The starting design is an antibody Fv directed at the flagellar protein FlbD from Bacillaceae, and it has no well-defined position on that target. The structures and binding effects described here are all computed, and none has been measured.

The target sequence, which may be one domain of the protein: MIKVRKLNGKEYYLNALYIESIESNPDTTLTLTNGKKLVVADDEKMLVHSVMNFYRQVNLLKVPQEEVLDSEK

The starting Fv: VH: QVQLQQPGAELVRPGASVKLSCKASGYNFENEIYNWFKQRPDQGLEWIGRIVAFDDDTHYNQKFKDKAILTVDRSSSTAYMQLSSLTSEDSAVYYCTRFEKDRETGQLYSYWGQGTSVTVSS VL: DVVMTQTPLSLPVSLGDQASISCRSSQTLLNSFGNTNLHWYLQKPGQSPKLLIYKVSNRASGVPDRFSGSGSGTDFTLKISRVEAEDLGVYFCSQGYQSPITFGGGTKLEIK

Predicted structure:
């Protein structure tokens, strides 16, 4: 889950796996995999960064018993 | 095909309010974002704001935050804009719009209503 | 607000001529992802505006290839390689970089 903010300031959590695309027009607009569109107050670049962090965490949880370095740059 | 239907004209008195409708024909009304624009006869376009049909979230041009209220009625697939405290400056054509991006090709489509001509007069 | 300045205000042409319309923004429209949110619209007489070009140079669906957009930063150009009667109307540039969305004052393309 990633935290996002509506334009009115209200925060909510979104499953980043459902995000198909992110685009600024000029508000950051999410298109979800079911075709639904949402607008968030978060900056597009910062939101993409949050999504990438989520993907890294999901991948770390799927790694076998061997230790995984927790700082990938 | 999605079409946006707006009434052609509204004649209103100064100081009154008017509620403009924008009826979408399509199964995905709740998935979309609807923008509203103002065009006066001798001027270009001004963006009023947008509403997210799923959760009613709105973003207004600061110029219009005390003039316009955007709402949706999901059961009738209709977006609304209420204009209050009407003056002659509010006489204009008002458009509702939405954009669609083809998920495979990336092509952008724009859908515009035909516009509602609001005339504010005694 | 980002100010969008169009020139010329009126552009008389003969059919078959090339037409060129300029749009200048008061600040760069290049966002942090490298996208430039500059768009062009055409409003034909008696009709609603229609998206013509998005993000500087991408033609919207159904737009003929005689329309092309170019530019970067703050300076943008729309070109029509061979003007046809159906191209007459008012052209607007707009920016989608920063709220509120703003438009140029328009350029009326008309026959001499």
């Amino acid at each position: 889950m990633i935290k996002v903010r509506k334009l009115n300031g209200k925060e909510y959590y979104l499953n980043a796996l459902y995000i198909e695309s992110i685009e600024s027009n000029p508000d950051t607009t999410l298109t979800l995999t079911n075709g639904k569109k949402l607008v968030v107050a978060d900056d597009e670049k910062m939101l993409v960064h949050s999504v990438m962090n989520f993907y890294r965490q999901v991948n770390l949880l799927k790694v076998p018993q061997e230790e995984v370095l927790d700082s990938e740059k | 095909q999605v079409q946006l239907q707006q009434p052609g004209a509204e004649l209103v008195r100064p100081g009154a309010s008017v509620k403009l409708s924008c009826k979408a024909s399509g199964y995905n009304f709740e998935n979309e974002i609807y923008n509203w624009f103002k065009q006066r006869p001798d001027q270009g376009l001004e963006w009023i704001g947008r509403i997210v049909a799923f959760d009613d979230d709105t973003h207004y041009n600061q110029k219009f935050k005390d003039k316009a209220i955007l709402t949706v009625d999901r059961s009738s697939s209709t977006a609304y804009m209420q204009l209050s405290s009407l003056t002659s400056e509010d006489s204009a054509v008002y458009y509702c719009t939405r954009f669609e991006k083809d998920r495979e090709t990336g092509q952008l489509y724009s859908y515009w209503g035909q516009g509602t001509s609001v005339t504010v007069s005694s | 607000d980002v100010v969008m300045t169009q020139t010329p205000l009126s552009l008389p042409v003969s059919l078959g001529d090339q037409a060129s319309i300029s749009c200048r923004s008061s600040q760069t429209l290049l966002n942090s992802f490298g996208n430039t949110n500059l768009h062009w619209y055409l409003q034909k007489p008696g009709q609603s505006p229609k998206l013509l070009i998005y993000k500087v140079s991408n033609r919207a669906s159904g737009v003929p290839d005689r329309f092309s957009g170019s530019g970067s930063g703050t300076d943008f150009t729309l070109k029509i390689s061979r003007v046809e009667a159906e191209d007459l109307g008012v052209y607007f540039c707009s920016q989608g970089y920063q709220s509120p969305i703003t438009f140029g004052g328009g350029t009326k393309l008309e026959i001499k």

Numbering is sequential along each chain rather than following an antibody scheme. Binder residues are marked VH or VL, and unmarked residues belong to FlbD.

## Candidate 1: two tyrosines

Q: Would VH H59Y with VH F99Y be preferred over the starting design for engaging the target?

A: No; neither is predicted to bind better. The Fv lacks a reliable pose with or without these tyrosines in CDR-H2 and CDR-H3, so there are no contacts to compare. The starting design remains the current lead.

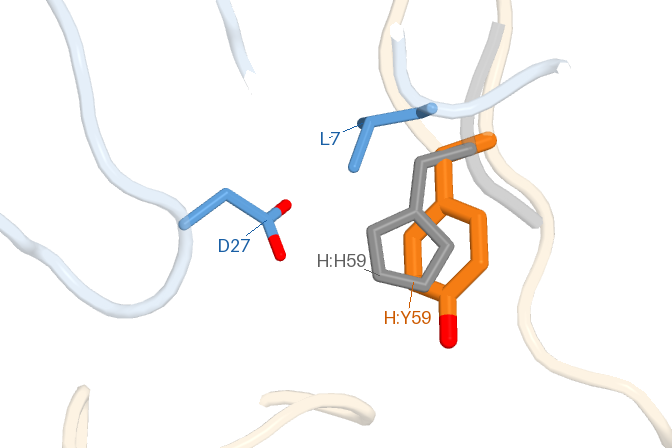
VH H59Y near target L7 and D27, with the old side chain in gray, the new one in orange and target residues in blue. In every panel, a dashed line is a polar contact in that particular model; the description keeps to bonds found in a majority of the models.

## Candidate 2: CDR-L1 and CDR-L3

Q: Is a variant with VL F33D and VL G96W expected to bind better or worse than the current lead?

A: Far better, by prediction, and it becomes the current lead. The Fv now settles into a defined pose. VL W96 rests against N25, offering a broad ring where glycine had no side chain. VL D33 lies against E44, a pairing of like charges that is hard to read as helpful. The tryptophan is the easier explanation, but the substitutions arrive together and neither can take the credit alone.

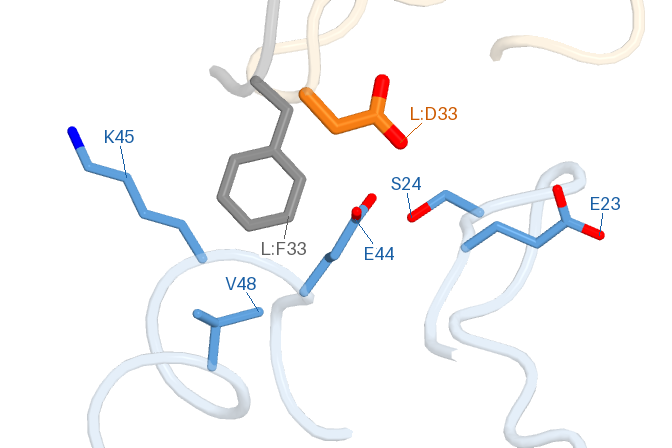
VL F33D with target E23, S24, E44, K45 and V48.

## Candidate 3: four loops

Q: With VH N31E, VH F54H, VL S32T and VL I101L, would you predict a stronger or weaker binder?

A: Much weaker, in the model. VH N31 lies against G35 and K36 and pairs backbone to backbone with K37; the glutamate keeps G35 and a backbone hydrogen bond to K37 but loses K36. VH F54 covers K36 and L38, whereas histidine gives up L38 and bonds to the K37 backbone.

The VL substitutions preserve a faint contact with K45 and packing against P26, and VH R50 gains a hydrogen bond to the N25 backbone. The new polar contacts seem not to repay the lost packing along this strand.

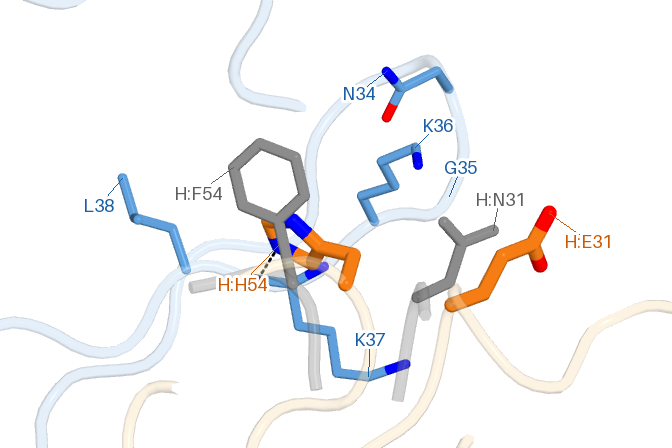
VH N31E and VH F54H beside the target stretch from N34 to L38.

## Candidate 4: three basic residues

Q: Would VH R50I, VH K101L, VH R103L and VL I101M be preferred over the current lead?

A: No, the lead is predicted to bind far better, and the variant has no dependable pose. In the lead, VH R50, VH K101 and VH R103 form salt bridges with D27, E23 and E20, respectively. Aliphatic side chains cannot pair with those acids, which probably matters more than exchanging one hydrophobic residue for another at VL 101, beside P26.

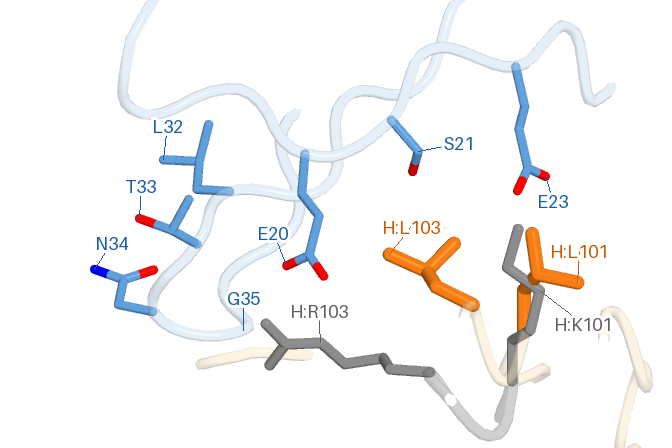
VH R103L and VH K101L with target E20, E23 and T33.

## Candidate 5: exchanging rings

Q: Should VH H59I, VH F99I, VL W96M and VL Y97W bind better or worse?

A: Far worse; predicted binding drops and the pose becomes uncertain. VH H59 lies against L7 and hydrogen-bonds to D27, a bond isoleucine cannot make. Methionine removes the VL W96 ring from N25. These are likelier causes than the changes at VH F99 and VL Y97, which only graze the target.

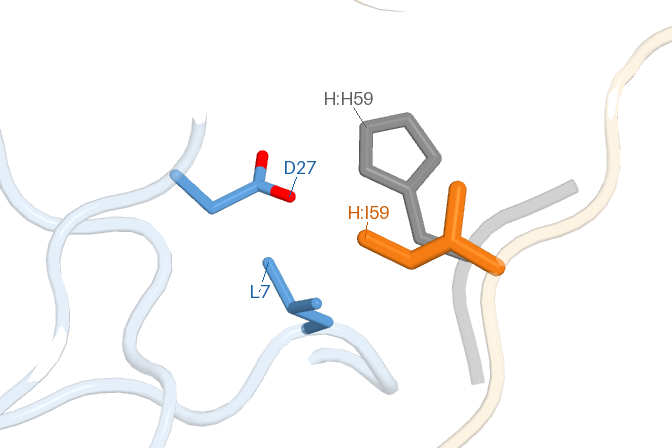
VH H59I with target L7 and D27.

## Candidate 6: CDR-H3 and the light chain

Q: Do VH R103L, VL N31S, VL W96F and VL I101W make a stronger or weaker binder?

A: Much weaker, according to the prediction, with no settled pose. Leucine forfeits both the VH R103 salt bridge to E20 and its hydrogen bond to the T33 backbone. The ring against N25 shrinks, while the side chain against P26 grows and may crowd it. VL N31 only brushes S24 and E44, so it has less to lose.

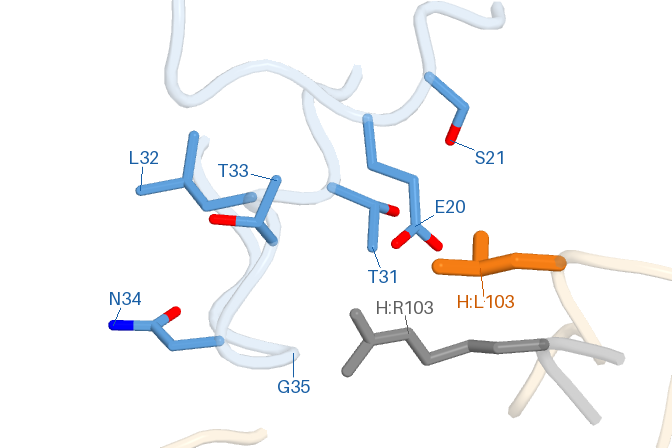
VH R103L, laid onto the earlier design's pose, with target E20 and T33.

## Candidate 7: CDR-H1 and CDR-H2

Q: Would VH I33R with VH D57M engage the target better than the current lead?

A: No, the lead is expected to bind far better; the variant cannot be placed reliably. VH I33 leans on K37, and arginine would put a positive charge next to that lysine. Methionine also removes the hydrogen bond from VH D57 to the L7 backbone. This pair cannot tell us which change matters.

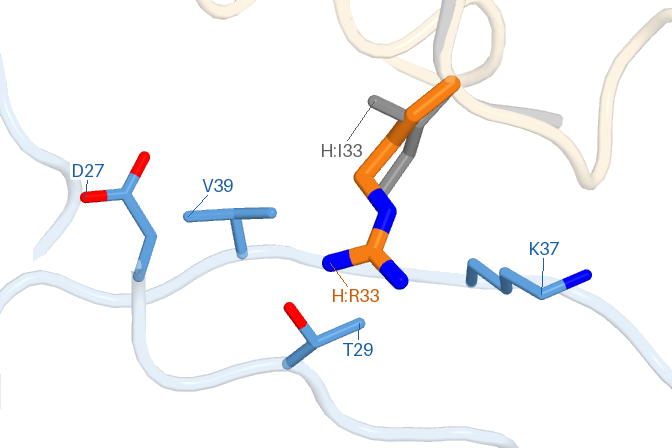
VH I33R, laid onto the earlier design's pose, with target D27, T29, K37 and V39.

## Candidate 8: the third loops

Q: Before ordering VH F99L with VL Y97N, should I expect better or worse binding?

A: Neither; predicted binding is about the same, and the lead stays. Leucine skims N25 and K37 just as VH F99 does, and asparagine keeps the light touch of VL Y97 on P26. Neither ring appears to contribute much.

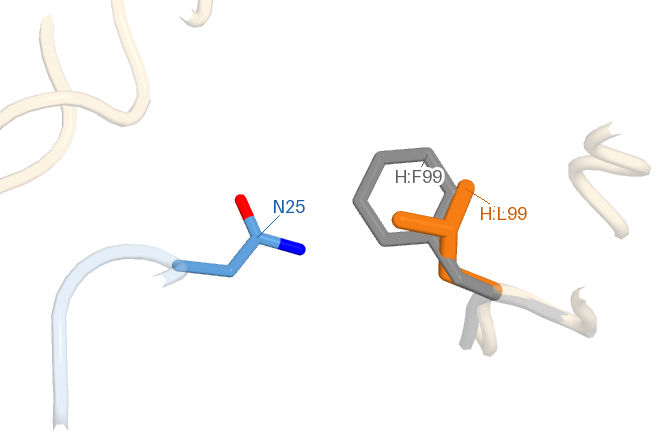
VH F99L near target N25.

## Candidate 9: size and charge

Q: Would you call VH I33Y, VH F54D, VH E100V and VL Q98L stronger or weaker?

A: Much weaker, as modelled, and without a clear pose. Tyrosine may be too bulky for the place VH I33 occupies against K37, and aspartate cannot reproduce the nonpolar cover VH F54 gives K36 and L38. VH E100 has no consistent target contact in this lead, and VL Q98 only grazes P26.

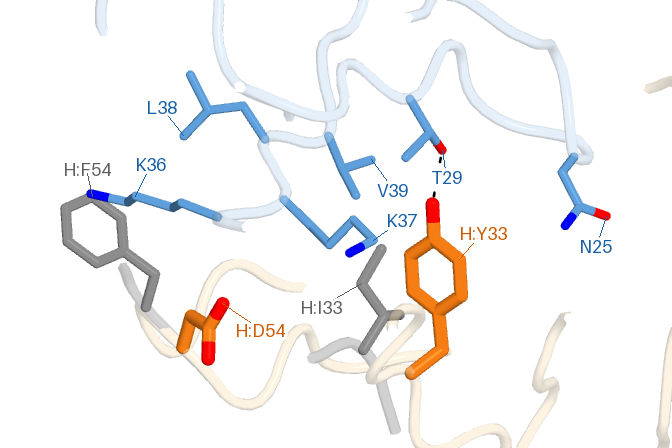
VH I33Y and VH F54D with target K36, K37, L38 and V39.

## Candidate 10: two charged positions

Q: Would VH E32I with VH R50F be preferred over the current lead?

A: No, the lead has far better predicted binding, and the variant loses its defined pose. The salt bridges from VH E32 to K37 and from VH R50 to D27 are both removed. Phenylalanine might replace the arginine's packing against V39, but it offers D27 no polar partner.

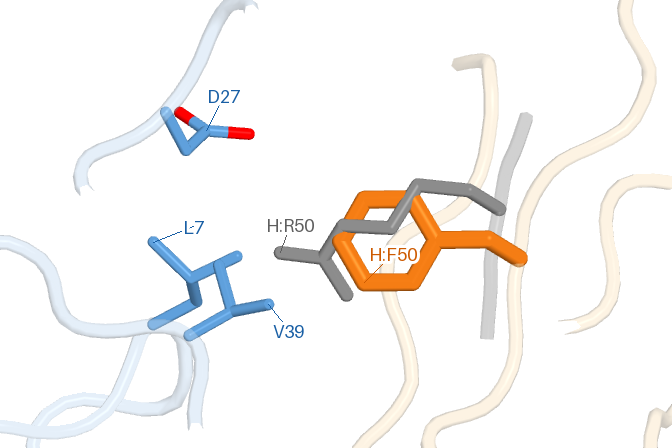
VH R50F with target L7, D27 and V39.

## Candidate 11: two isoleucines

Q: Do VH V52I and VH T58I bind better or worse?

A: Worse; predicted binding drops. VH 52 still sits against V39, and VH 58 still brushes L7. VH R50 even gains a hydrogen bond to the N25 backbone, and VL W96 adds packing against P26. The contacts do not explain the decline.

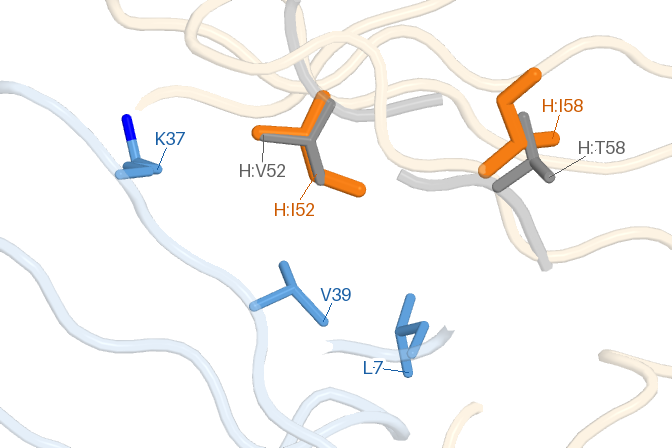
VH V52I and VH T58I with target L7, K37 and V39.

## Candidate 12: CDR-H2 and the light chain

Q: If VH V52G, VH D57G, VL N37L and VL S99D are made, is the result stronger or weaker?

A: Much weaker in the calculation, with no trustworthy pose. The glycines remove the side chains that meet V39 and the L7 backbone, and may loosen CDR-H2. Leucine cannot keep the VL N37 hydrogen bond to the S24 backbone. VL S99 sits just beside P26 and D27, so aspartate there may be repelled by D27.

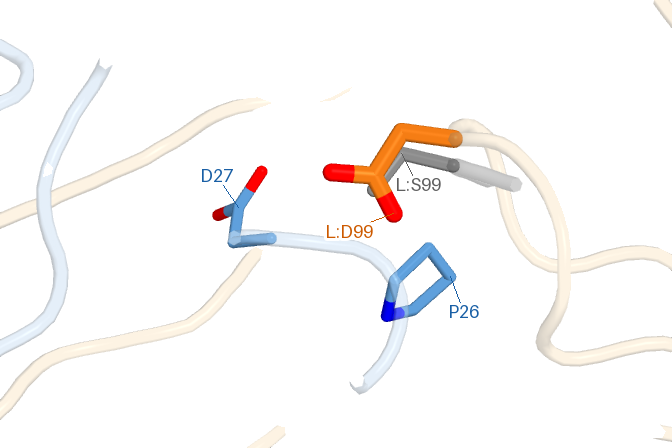
VL S99D with target P26 and D27.

## Candidate 13: CDR-L1 and CDR-H3

Q: Would VH R103T, VL S32P, VL D33Q and VL N37R be the preferred binder?

A: No, the lead is predicted to bind far better, and the variant's placement is unresolved. Threonine cannot form the VH R103 salt bridge to E20. Arginine may be too long to bond to S24 as VL N37 does, and proline may reshape the loop near K45. Glutamine removes the like charge beside E44, but any benefit is hidden by the overall loss.

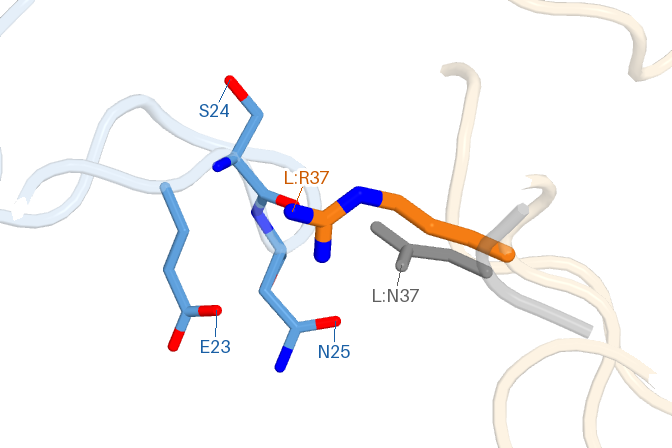
VL N37R, laid onto the earlier design's pose, with target E23, S24 and N25.

## Candidate 14: a tryptophan, two methionines and a serine

Q: Should I expect VH V52W, VH T58M, VL N37M and VL Y97S to bind better or worse?

A: Far worse; computed binding drops and no firm pose emerges. Tryptophan probably overfills the space VH V52 occupies against V39, and methionine cannot supply the VL N37 hydrogen bond to S24. VH T58 and VL Y97 make only glancing contact with L7 and P26, so they are less likely causes.

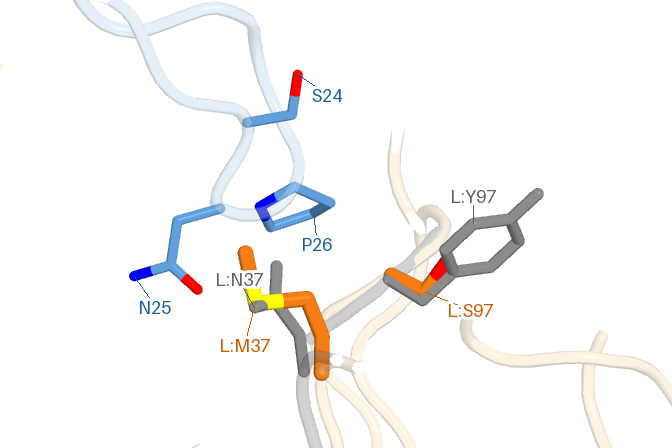
VL N37M and VL Y97S, laid onto the earlier design's pose, with target S24, N25 and P26.

## Candidate 15: an arginine and an alanine

Q: Do VH K101R and VL S99A give a stronger or weaker binder?

A: Stronger, by prediction, and this becomes the current lead. Arginine keeps the salt bridge to E23, and its broad guanidinium group may meet the carboxylate better than lysine does. Alanine still grazes P26 but no longer D27, while VH R103 loses its hydrogen bond to the T33 backbone. No new contact accounts for the gain, and either substitution could be responsible.

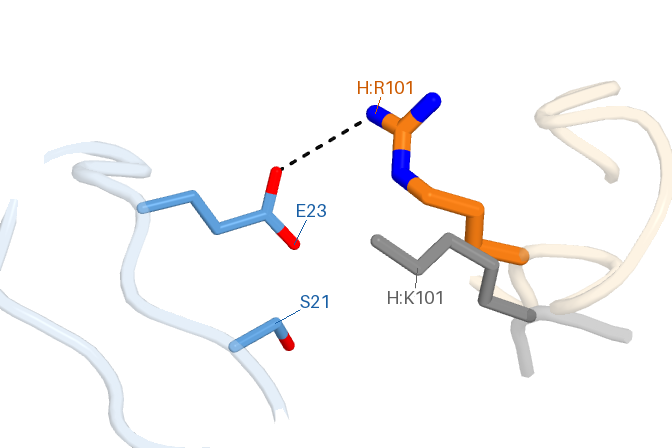
VH K101R with target S21 and E23.

## Candidate 16: smaller side chains

Q: Would VH R101G with VL W96F be preferred over the current lead?

A: No, the lead is predicted to bind better. Glycine gives up the E23 salt bridge and merely brushes K37. Phenylalanine skims S24, N25 and P26, where tryptophan sits firmly against N25. The pose survives, but both losses plausibly contribute.

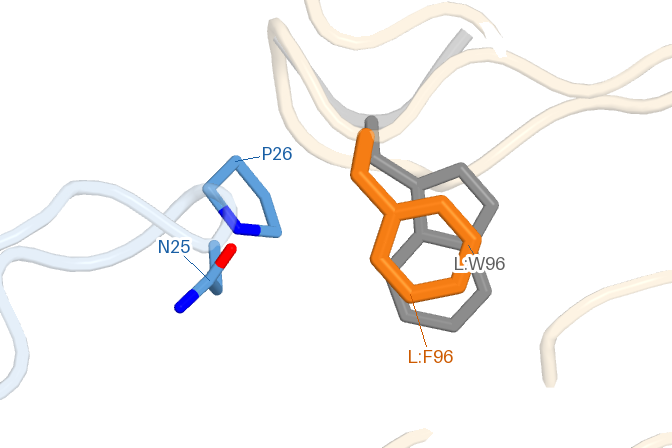
VL W96F with target N25 and P26.

## Candidate 17: across the heavy chain

Q: Would VH E30T, VH R50Y, VH D57M and VH F99E bind better or worse?

A: Better; predicted binding improves, and this becomes the current lead. VH Y50 trades the D27 salt bridge for a hydrogen bond and lies against L7, D27 and V39. The isoleucine and phenylalanine tried here lack that hydroxyl, which suggests D27 needs a polar partner, though not necessarily a charged one.

VH D57 only brushes L7 in the previous lead, whereas methionine spreads across K6, L7, N8 and V39. Its presence here points toward VH I33R as the problem in candidate 7, although the backgrounds differ.

VH T30 drops a faint contact with K36, VH E99 grazes N25 and K37, and VH D55 loses a salt bridge to K6. The broader CDR-H2 packing is the likeliest source of the gain, but no substitution is isolated.

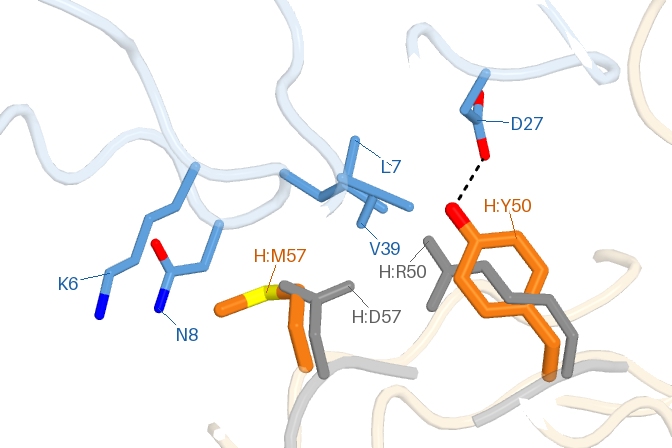
VH R50Y and VH D57M with target K6, L7, N8, D27 and V39.

## The resulting design

Candidate 17 is the best overall, with a well-defined modelled interface and far better predicted binding than the start. It carries VH E30T, R50Y, D57M, F99E and K101R, together with VL F33D, G96W and S99A.

Its sequence: VH: QVQLQQPGAELVRPGASVKLSCKASGYNFTNEIYNWFKQRPDQGLEWIGYIVAFDDMTHYNQKFKDKAILTVDRSSSTAYMQLSSLTSEDSAVYYCTREERDRETGQLYSYWGQGTSVTVSS VL: DVVMTQTPLSLPVSLGDQASISCRSSQTLLNSDGNTNLHWYLQKPGQSPKLLIYKVSNRASGVPDRFSGSGSGTDFTLKISRVEAEDLGVYFCSQWYQAPITFGGGTKLEIK

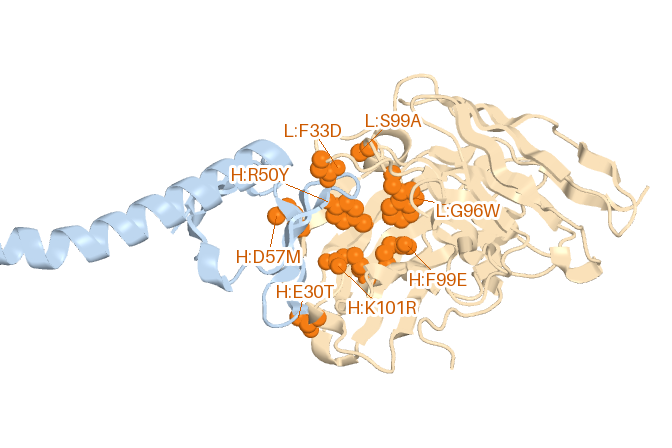
The whole final complex, with the target in pale blue, the binder in pale orange and side chains that differ from the start as orange spheres.

## What FlbD wants from a binder

The predictions favor complementary charges across the target's strands. VH R101 pairs with E23, VH R103 pairs with E20 and bonds to the T33 backbone, and in the final design both VH E32 and VH E100 pair with K37.

They also favor well-fitted packing. VH N31 runs along G35 to K37, compact VH I33 and VH V52 meet K37 and V39, and the VH F54 ring covers K36 and L38. Around L7, the model prefers long, flexible VH M57 alongside VH Y50 and VH H59, rings that can also hydrogen-bond to D27. On the light chain, it favors a small polar VL N37 for the S24 backbone, a large VL W96 ring against N25 and aliphatic VL I101 against P26.

Glancing positions such as VH 99 and VL 97 appear more tolerant, and the value of VL D33 beside E44 remains unclear. Since every candidate combines substitutions, these preferences are inferences. The predictions argue against stripping charged or polar partners from E20, E23, D27 and K37, enlarging VH 33 or VH 52, and replacing VH F54 with a smaller polar residue.